# Side-chain substitutions in a minibinder against Dau c 1

The binder covers a surface of the carrot allergen Dau c 1 that has two parts. One is a helical face where small alanines lie among larger aromatic and polar side chains. Beside it are two loops containing proline and glycine, whose backbones offer hydrogen-bonding partners.

Target sequence: MGAQSHSLEITSSVSAEKIFSGIVLDVDTVIPKAAPGAYKSVEVKGDGGAGTVRIITLPEGSPITSMTVRTDAVNKEALTYDSTVIDGDILLGFIESIETHLVVVPTADGGSITKTTAIFHTKGDAVVPEENIKFADAQNTALFKAIEAYLIAN

Starting binder, 69 residues: SEKLRLEYAKWLFEKKPGHSYAILFIAYLILEAEDEKVKKLAKDFYKENKEEFREYFPPFKELLKAIEQ

The two are predicted to dock like this:
């Protein structure tokens, strides 16, 4: 059982609390408005807190077709969100889970930095190819910028 | 690479009309690309196809405004 860590940071002019609300607390209503069709469907099982499961189907043409994400913890005061990808072809057949830790940190200018660390728990000595990680970073950042633009206007 | 992501977005735009990832990746590259050549190419592609982007992606109005700045 291997573990491979990767981090991503995204800077925004939007405040930390507003970013956290948009990408975590209100994500199920924000994404369909900010980035219509970015997900083909999302089935939510739970109230948004710990134990909530989201089954996400991606649109045709995407390199992966599905992912199932479990919410492990939400902390509104610390602006932290912990989740785990537990199923879907995003796991490439050799990843057992992707443990994700997100925090939104305020910056002195009134904006924020969103910091995400993903821990890939792989079978045996398997390594997640760098191109897959780079594509995921690009996809996550692209979605973030759409949400950010929506939040600025609303 | 950022160049590969640009080609993917262009392919989606041309072969999968209305696919949200065309506008998502083009906008991301315009706003965030570190490679200035890729950023310029993404801006040029958007400018060359501006009316089509506006027709295909009207629900993305806030994102379109952001990349037109």
């Amino acid at each position: 059982m291997g573990a491979q860590s990767h981090s991503l940071e995204i800077t925004s002019s939007v405040s930390a609390e507003k970013i956290f609300s948009g990408i975590v607390l209100d994500v199920d209503t924000v994404i369909p408005k900010a980035a219509p069709g970015a997900y083909k469907s999302v089935e939510v099982k739970g109230d948004g807190g710990a134990g909530t499961v989201r089954i996400i189907t991606l649109p045709e043409g995407s390199p992966i077709t599905s992912m199932t994400v479990r919410t492990d913890a939400v902390n509104k005061e610390a602006l932290t969100y912990d989740s785990t990808v537990i199923d879907g072809d995003i796991l490439l057949g050799f990843i057992e889970s992707i443990e994700t830790h997100l925090v939104v940190v305020p910056t002195a200018d009134g904006g924020s930095i969103t910091k995400t660390t993903a821990i890939f728990h792989t079978k045996g000595d398997a390594v997640v190819p760098e191109e897959n990680i780079k594509f995921a970073d690009a996809q996550n950042t692209a979605l973030f910028k759409a949400i950010e633009a929506y939040l600025i206007a609303n | 690479s950022e160049k590969l992501r640009l080609e993917y977005a262009k392919w989606l735009f041309e072969k999968k009309p209305g696919h949200s990832y065309a506008i998502l990746f083009i906008a991301y590259l315009i706003l965030e690309a570190e490679d200035e050549k890729v950023k310029k190419l993404a801006k040029d592609f958007y400018k060359e196809n501006k009316e089509e982007f506006r027709e295909y992606f009207p629900p993305f109005k806030e994102l379109l405004k952001a990349i037109e700045q």

All structures and outcomes here come from computational prediction, not from measurement. Each step makes one substitution in the parent sequence, meaning the best binder so far, and is judged against it.

## Step 1: Tyr8Leu

Tyr8, in the binder's first helix, lies against target Phe135 and hydrogen-bonds to the backbone of target Gly61. The leucine variant is a far poorer predicted binder. It cannot be placed reliably on the target, so it is unclear whether losing tyrosine or introducing a branched side chain is responsible.

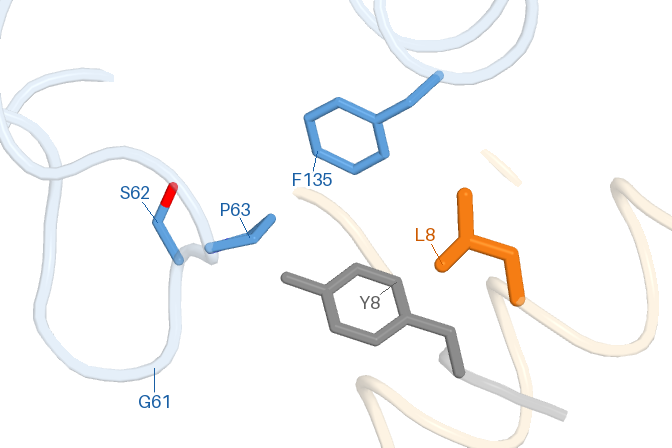
Tyr8Leu, with the old side chain gray, the new one orange, and target residues including Gly61 and Phe135 blue. These views use one predicted model apiece and draw its polar contacts as dashes; the text counts only contacts that most of the models share.

## Step 2: Glu62Pro

Binder Glu62, near the start of helix 4, touches target Ala149, Tyr150 and Ala153. Proline is strongly favored by the calculation and enters the parent sequence. It meets the same three residues. Its nonpolar ring probably suits this patch better than a carboxylate, and proline often fits well in a helix's first turn.

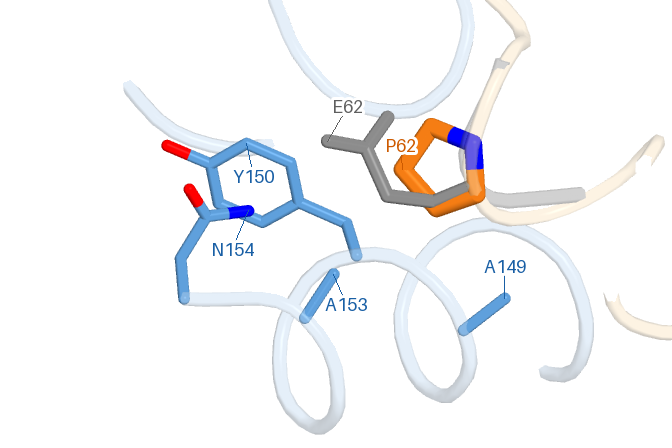
Glu62Pro beside target Ala149, Tyr150 and Ala153.

## Step 3: Tyr21Phe

In binder helix 2, Tyr21 contacts target Ala38, Pro59 and Gln139, hydrogen-bonding to the last. With phenylalanine the modelled interaction gets weaker, so tyrosine stays. The new ring touches target Ala38, Ser62 and Gln139 without that bond, suggesting that this site prefers a ring with a hydrogen-bond donor.

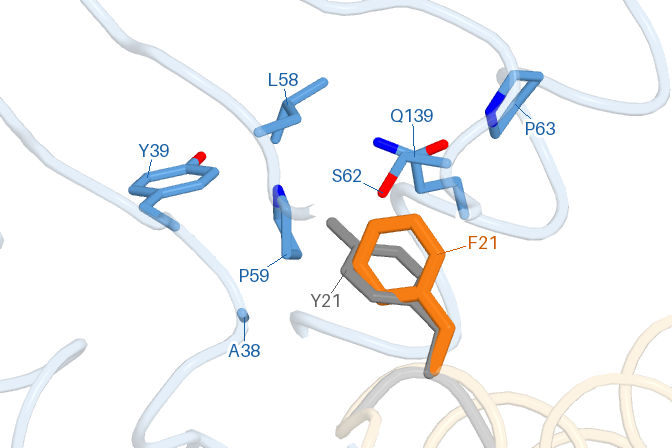
Tyr21Phe among target Ala38, Pro59, Ser62 and Gln139.

## Step 4: Phe60Arg

Phe60, in a binder loop, rests on target Ala35 and Pro36. Arginine is predicted to be very damaging and is dropped. No dependable binding arrangement emerges; a flexible, charged side chain is plausibly a poor cover for these nonpolar residues.

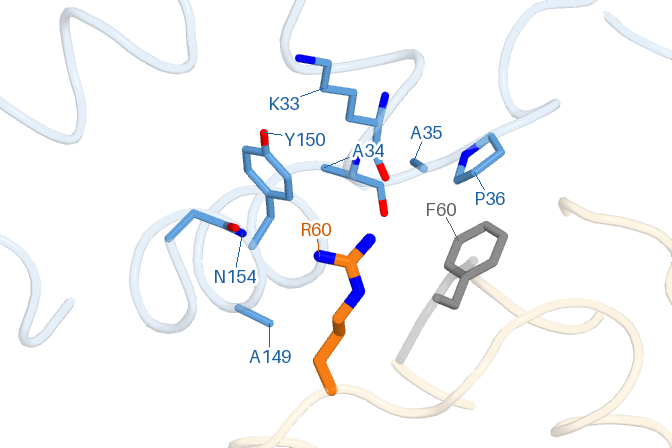
Phe60Arg, laid onto the earlier design's pose, near target Ala35 and Pro36.

## Step 5: Tyr21Trp

Tryptophan replaces the binder tyrosine that touches target Ala38 and Pro59 and hydrogen-bonds to target Gln139. The variant is a far better predicted binder and becomes the parent sequence. Trp21 lies against target Ala38 and Gln139 and hydrogen-bonds to the Ala38 backbone. The indole offers both a broad face and a donor, which could explain why it ranks above the smaller tyrosine, and tyrosine above phenylalanine, which has no donor.

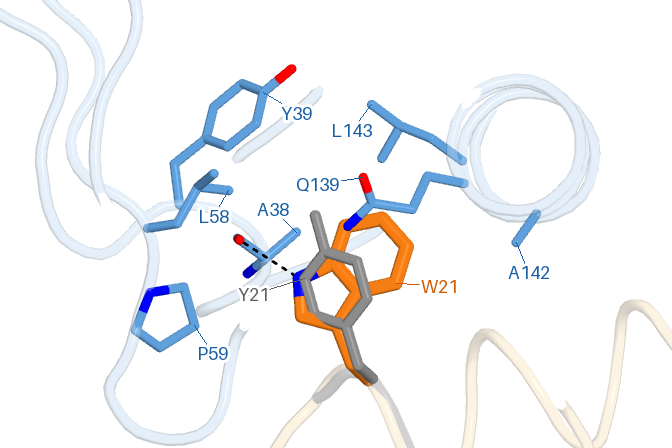
Tyr21Trp among target Ala38, Pro59 and Gln139.

## Step 6: His19Asn

Binder loop residue His19 touches target Pro59 and hydrogen-bonds to the backbone of target Glu60. Asparagine is predicted to be tolerated, without a gain, so histidine stays. Both contacts survive, suggesting that an amide can stand in for the imidazole.

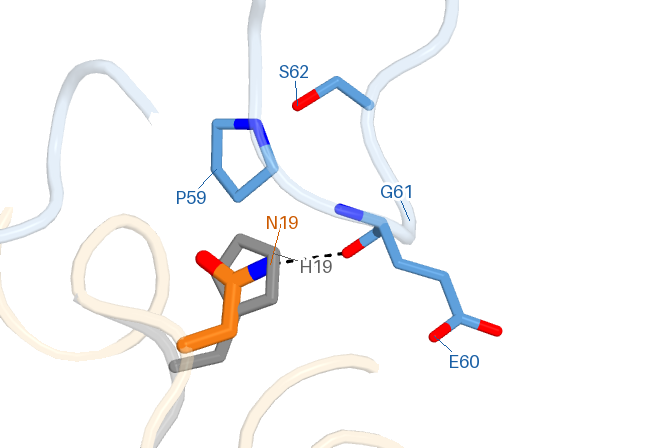
His19Asn beside the target loop from Pro59 to Ser62.

## Step 7: Leu24Phe

Leu24, in binder helix 2, sits against target Ala38 and Ala142. Phenylalanine is strongly disfavored by the calculation and is set aside. The variant's placement is uncertain, but a rigid ring may be too bulky for the space beside these alanines.

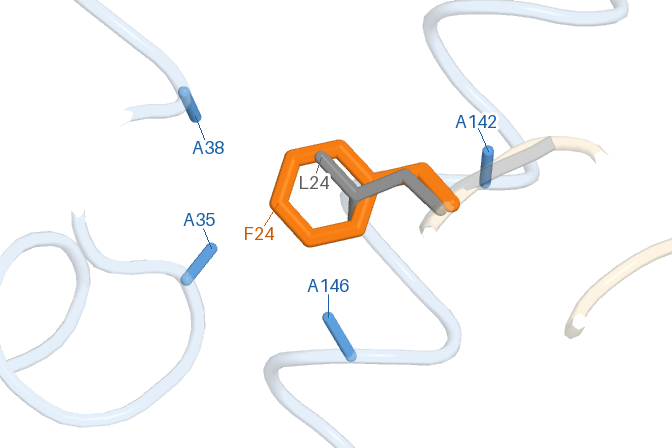
Leu24Phe near target Ala35, Ala38, Ala142 and Ala146.

## Step 8: Leu31Gly

Farther along that helix, binder Leu31 leans on target Lys145. Glycine is predicted to be very harmful, and leucine remains. There is no trustworthy complex to inspect. Glycine removes the side chain and tends to destabilize helices, and either effect could contribute.

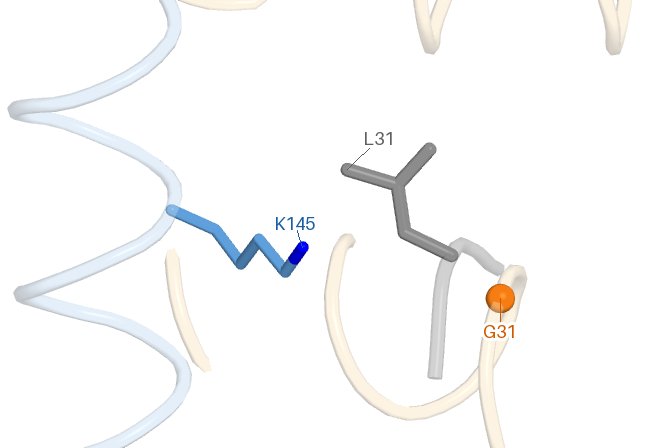
Leu31Gly opposite target Lys145.

## Step 9: Arg5Leu

In the current parent sequence, Arg5 of helix 1 forms a salt bridge with target Glu131 and touches target Phe135 and Ala138. Leucine is predicted to be advantageous and is carried forward. Only the Phe135 contact remains, while binder Phe25 regains contact with target Ala142. Nonpolar packing may be worth more here than a salt bridge that competes with water.

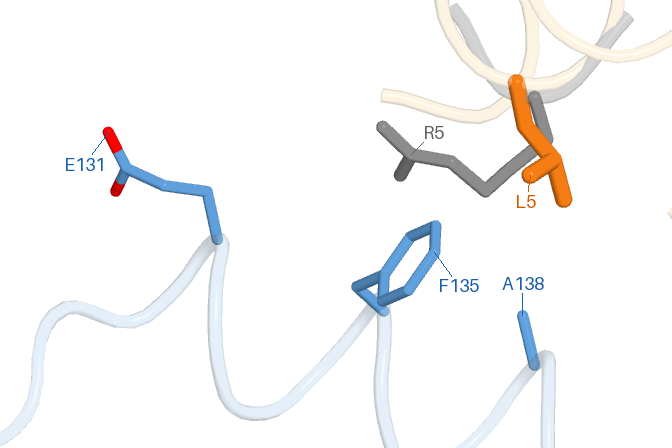
Arg5Leu with target Glu131, Phe135 and Ala138.

## Step 10: Pro59Gly

The binder's own Pro59, in a loop, rests against target Pro36. With glycine the modelled interaction gets stronger, and the substitution is kept. Gly59 only grazes target Lys33 and Pro36, while the backbone of binder Ser1 gains a hydrogen bond to target Glu131. The local contacts do not explain the gain; perhaps a more flexible loop settles more easily.

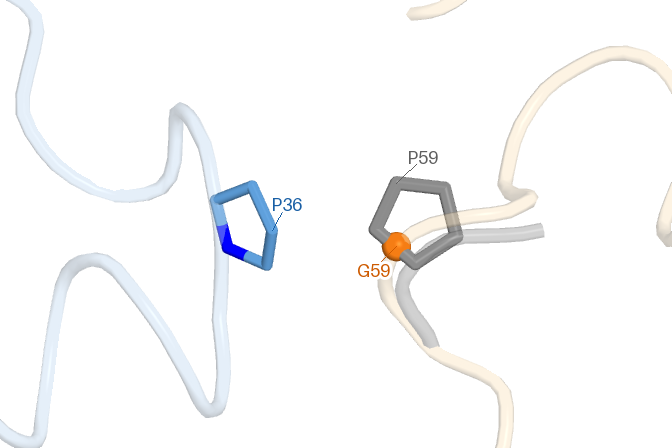
Pro59Gly beside target Pro36.

## Step 11: Leu5Tyr

Binder Leu5 contacts target Phe135. The tyrosine variant is a comparable predicted binder, so leucine stays. Tyr5 touches target Phe135 and Ala138 and hydrogen-bonds to the target backbone at Lys134 and Phe135. Contacts lost by binder Ser1, Trp21 and Phe25 may offset these additions.

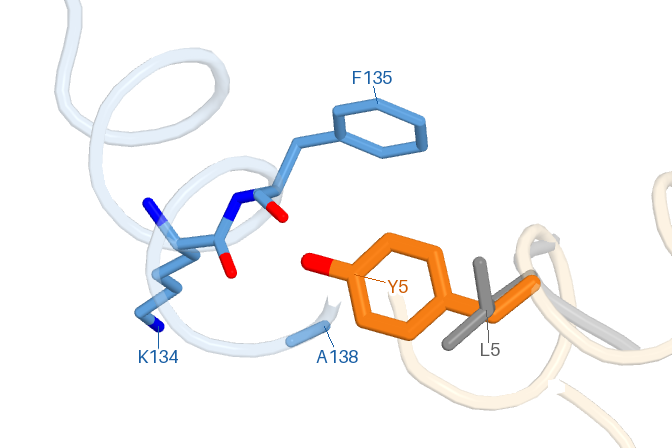
Leu5Tyr with target Lys134, Phe135 and Ala138.

## Step 12: His19Asn

This substitution returns in the updated parent sequence, where His19 still meets target Pro59 and the Glu60 backbone. The calculation is again indifferent, and histidine is retained. Asparagine reproduces both contacts, which probably accounts for the tie.

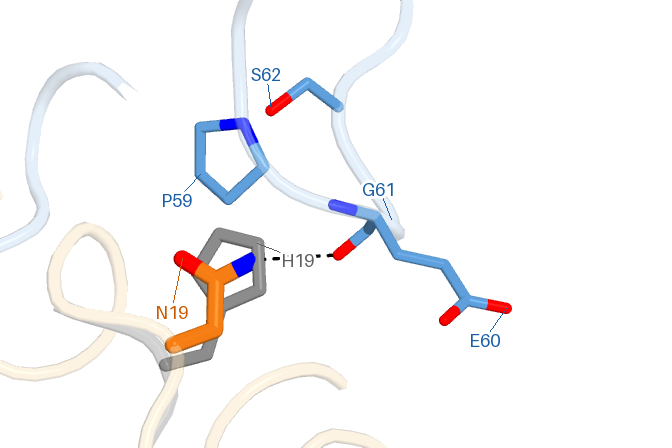
His19Asn near target Pro59, Glu60 and Gly61.

## Step 13: Trp11Asn

Trp11, in binder helix 1, only brushes target Gly61. Asparagine is predicted to be harmless but is not adopted. It makes no persistent target contact, and binder Tyr8 loses its packing against target Phe135. Despite its size, the tryptophan seems peripheral to the interface.

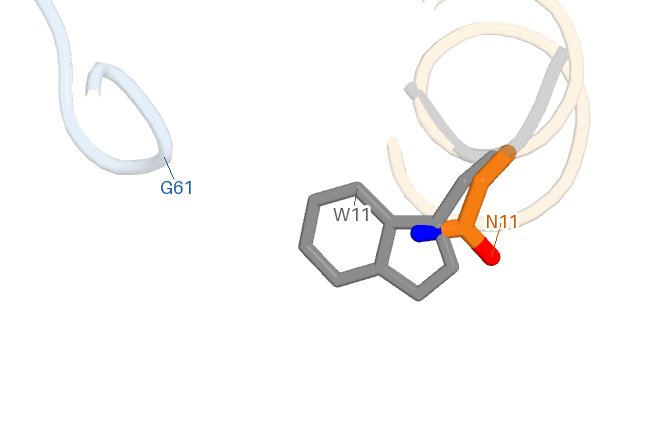
Trp11Asn near target Gly61.

## Step 14: Leu24Phe

Binder Leu24 now touches only target Ala142. With phenylalanine the modelled interaction gets much weaker, so leucine stays. The ring reaches target Ala142 and Leu143, and binder Trp21 picks up target Leu58 and Ser62. The added bulk may push the neighboring packing out of its preferred arrangement: more contacts need not mean a better fit.

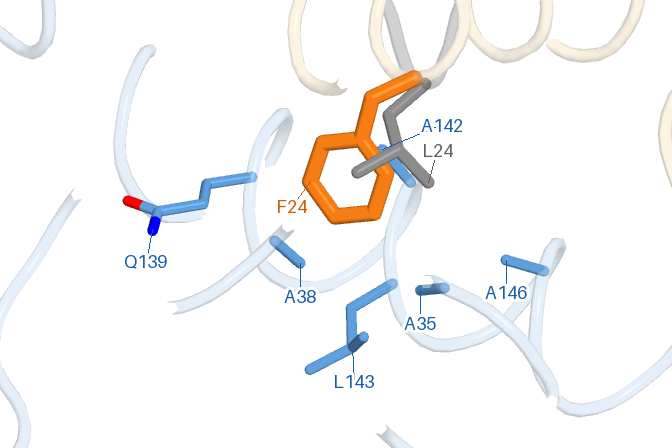
Leu24Phe among target Ala38, Ala142 and Leu143.

## Step 15: Phe60Tyr

Binder Phe60 covers target Ala35 and Pro36. Tyrosine is predicted to be tolerated, leaving the parent sequence unchanged. It keeps that packing and hydrogen-bonds to both residues' backbones. Taken with the arginine result, this suggests that the ring matters most, while the new bonds may merely replace bonds to water.

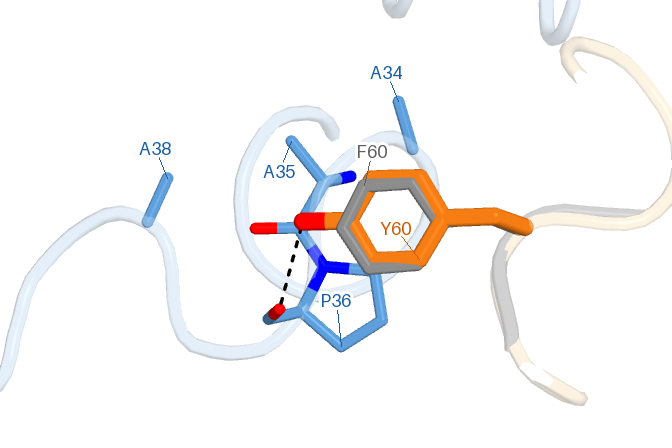
Phe60Tyr against target Ala35 and Pro36.

## Step 16: Glu32Leu

Glu32, in binder helix 2, lies against target Lys145 and forms a salt bridge with it. Leucine leaves the modelled interaction about as strong and is not kept. It still touches the lysine, so the charge pair appears dispensable when packing remains.

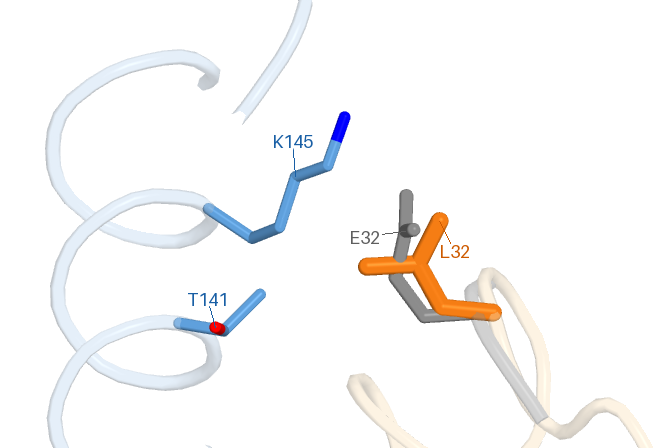
Glu32Leu with target Thr141 and Lys145.

## Step 17: His19Phe

Phenylalanine replaces the binder histidine that touches target Pro59 and bonds to the Glu60 backbone. The substitution is predicted to be neutral, and histidine stays. Phe19 keeps the proline contact without the hydrogen bond. All three residues tried here share that packing, so the bond seems optional.

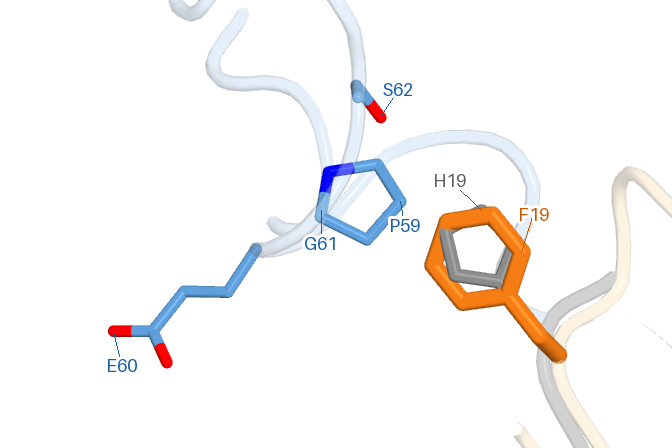
His19Phe beside target Pro59 and Glu60.

## Step 18: Tyr8Ser

Binder Tyr8 still spans target Phe135 and the backbone of target Gly61. Serine is predicted to be harmless, though it is not carried forward. It has no lasting target contact, so the tyrosine's interactions appear unnecessary in this parent sequence. The contrast with Tyr8Leu could reflect a problem specific to leucine, or support from the substitutions adopted since.

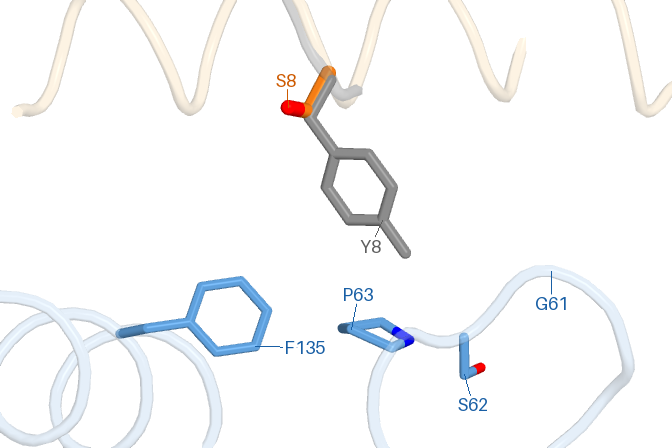
Tyr8Ser near target Gly61 and Phe135.

## Step 19: Tyr28Thr

Tyr28, in binder helix 2, lies across target Ala138, Thr141 and Ala142. The threonine variant is a similar predicted binder, and tyrosine remains. Thr28 keeps the latter two contacts, while binder Leu5 reaches target Ala138, possibly compensating for the missing ring.

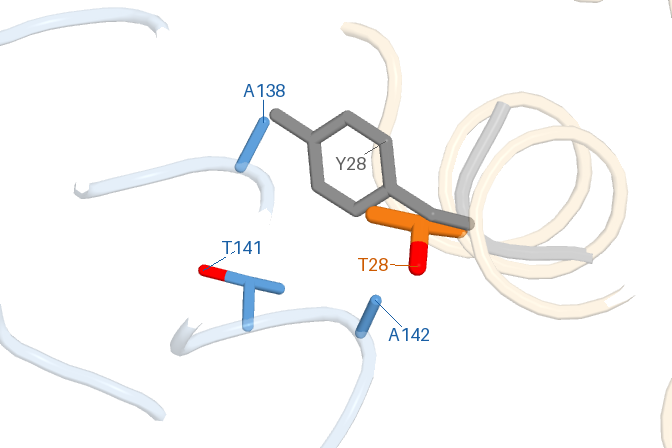
Tyr28Thr against target Ala138, Thr141 and Ala142.

## Arg5Leu/Tyr21Trp/Pro59Gly/Glu62Pro

The best design of the series carries these four substitutions. It is a far better predicted binder than the start, and its interface is modelled with confidence.

Final sequence: SEKLLLEYAKWLFEKKPGHSWAILFIAYLILEAEDEKVKKLAKDFYKENKEEFREYFPGFKPLLKAIEQ

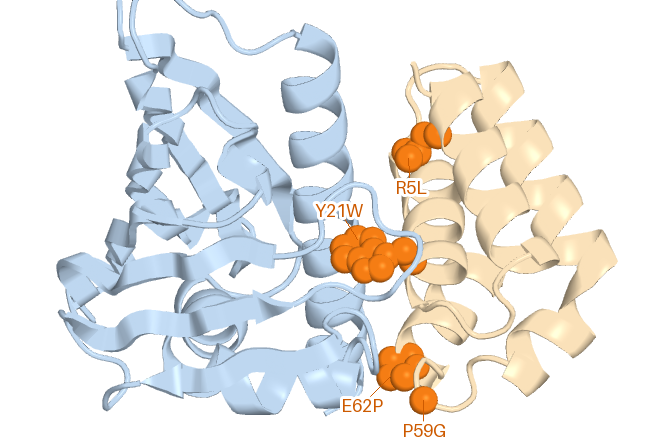
The whole final complex, with the target pale blue, the binder pale orange, and side chains that differ from the start as orange spheres.

## What this target wants from a binder

The predictions favor a largely nonpolar interface built around binder helix 2. Position 21 does best with tryptophan, a broad ring that can donate a hydrogen bond, between target Ala38 and Gln139. Leucine is preferred at position 24, against target Ala142, and at 31, against target Lys145. Binder Ser20, Phe25 and Leu63 also contact the target, but their preferences are untested.

Around this core, the calculation favors an aromatic ring at binder position 60 over target Ala35 and Pro36, glycine at 59, and proline at 62 against target Ala149, Tyr150 and Ala153. At binder position 5, leucine or tyrosine suits target Phe135.

Binder positions 11, 19, 28 and 32 accept the individual replacements tried, and neither salt bridge examined appears essential. Position 8 calls for care, since serine is tolerated in the final background while leucine is very damaging in the starting one. The predictions also argue against phenylalanine at 21 or 24, glycine at 31 and arginine at 60.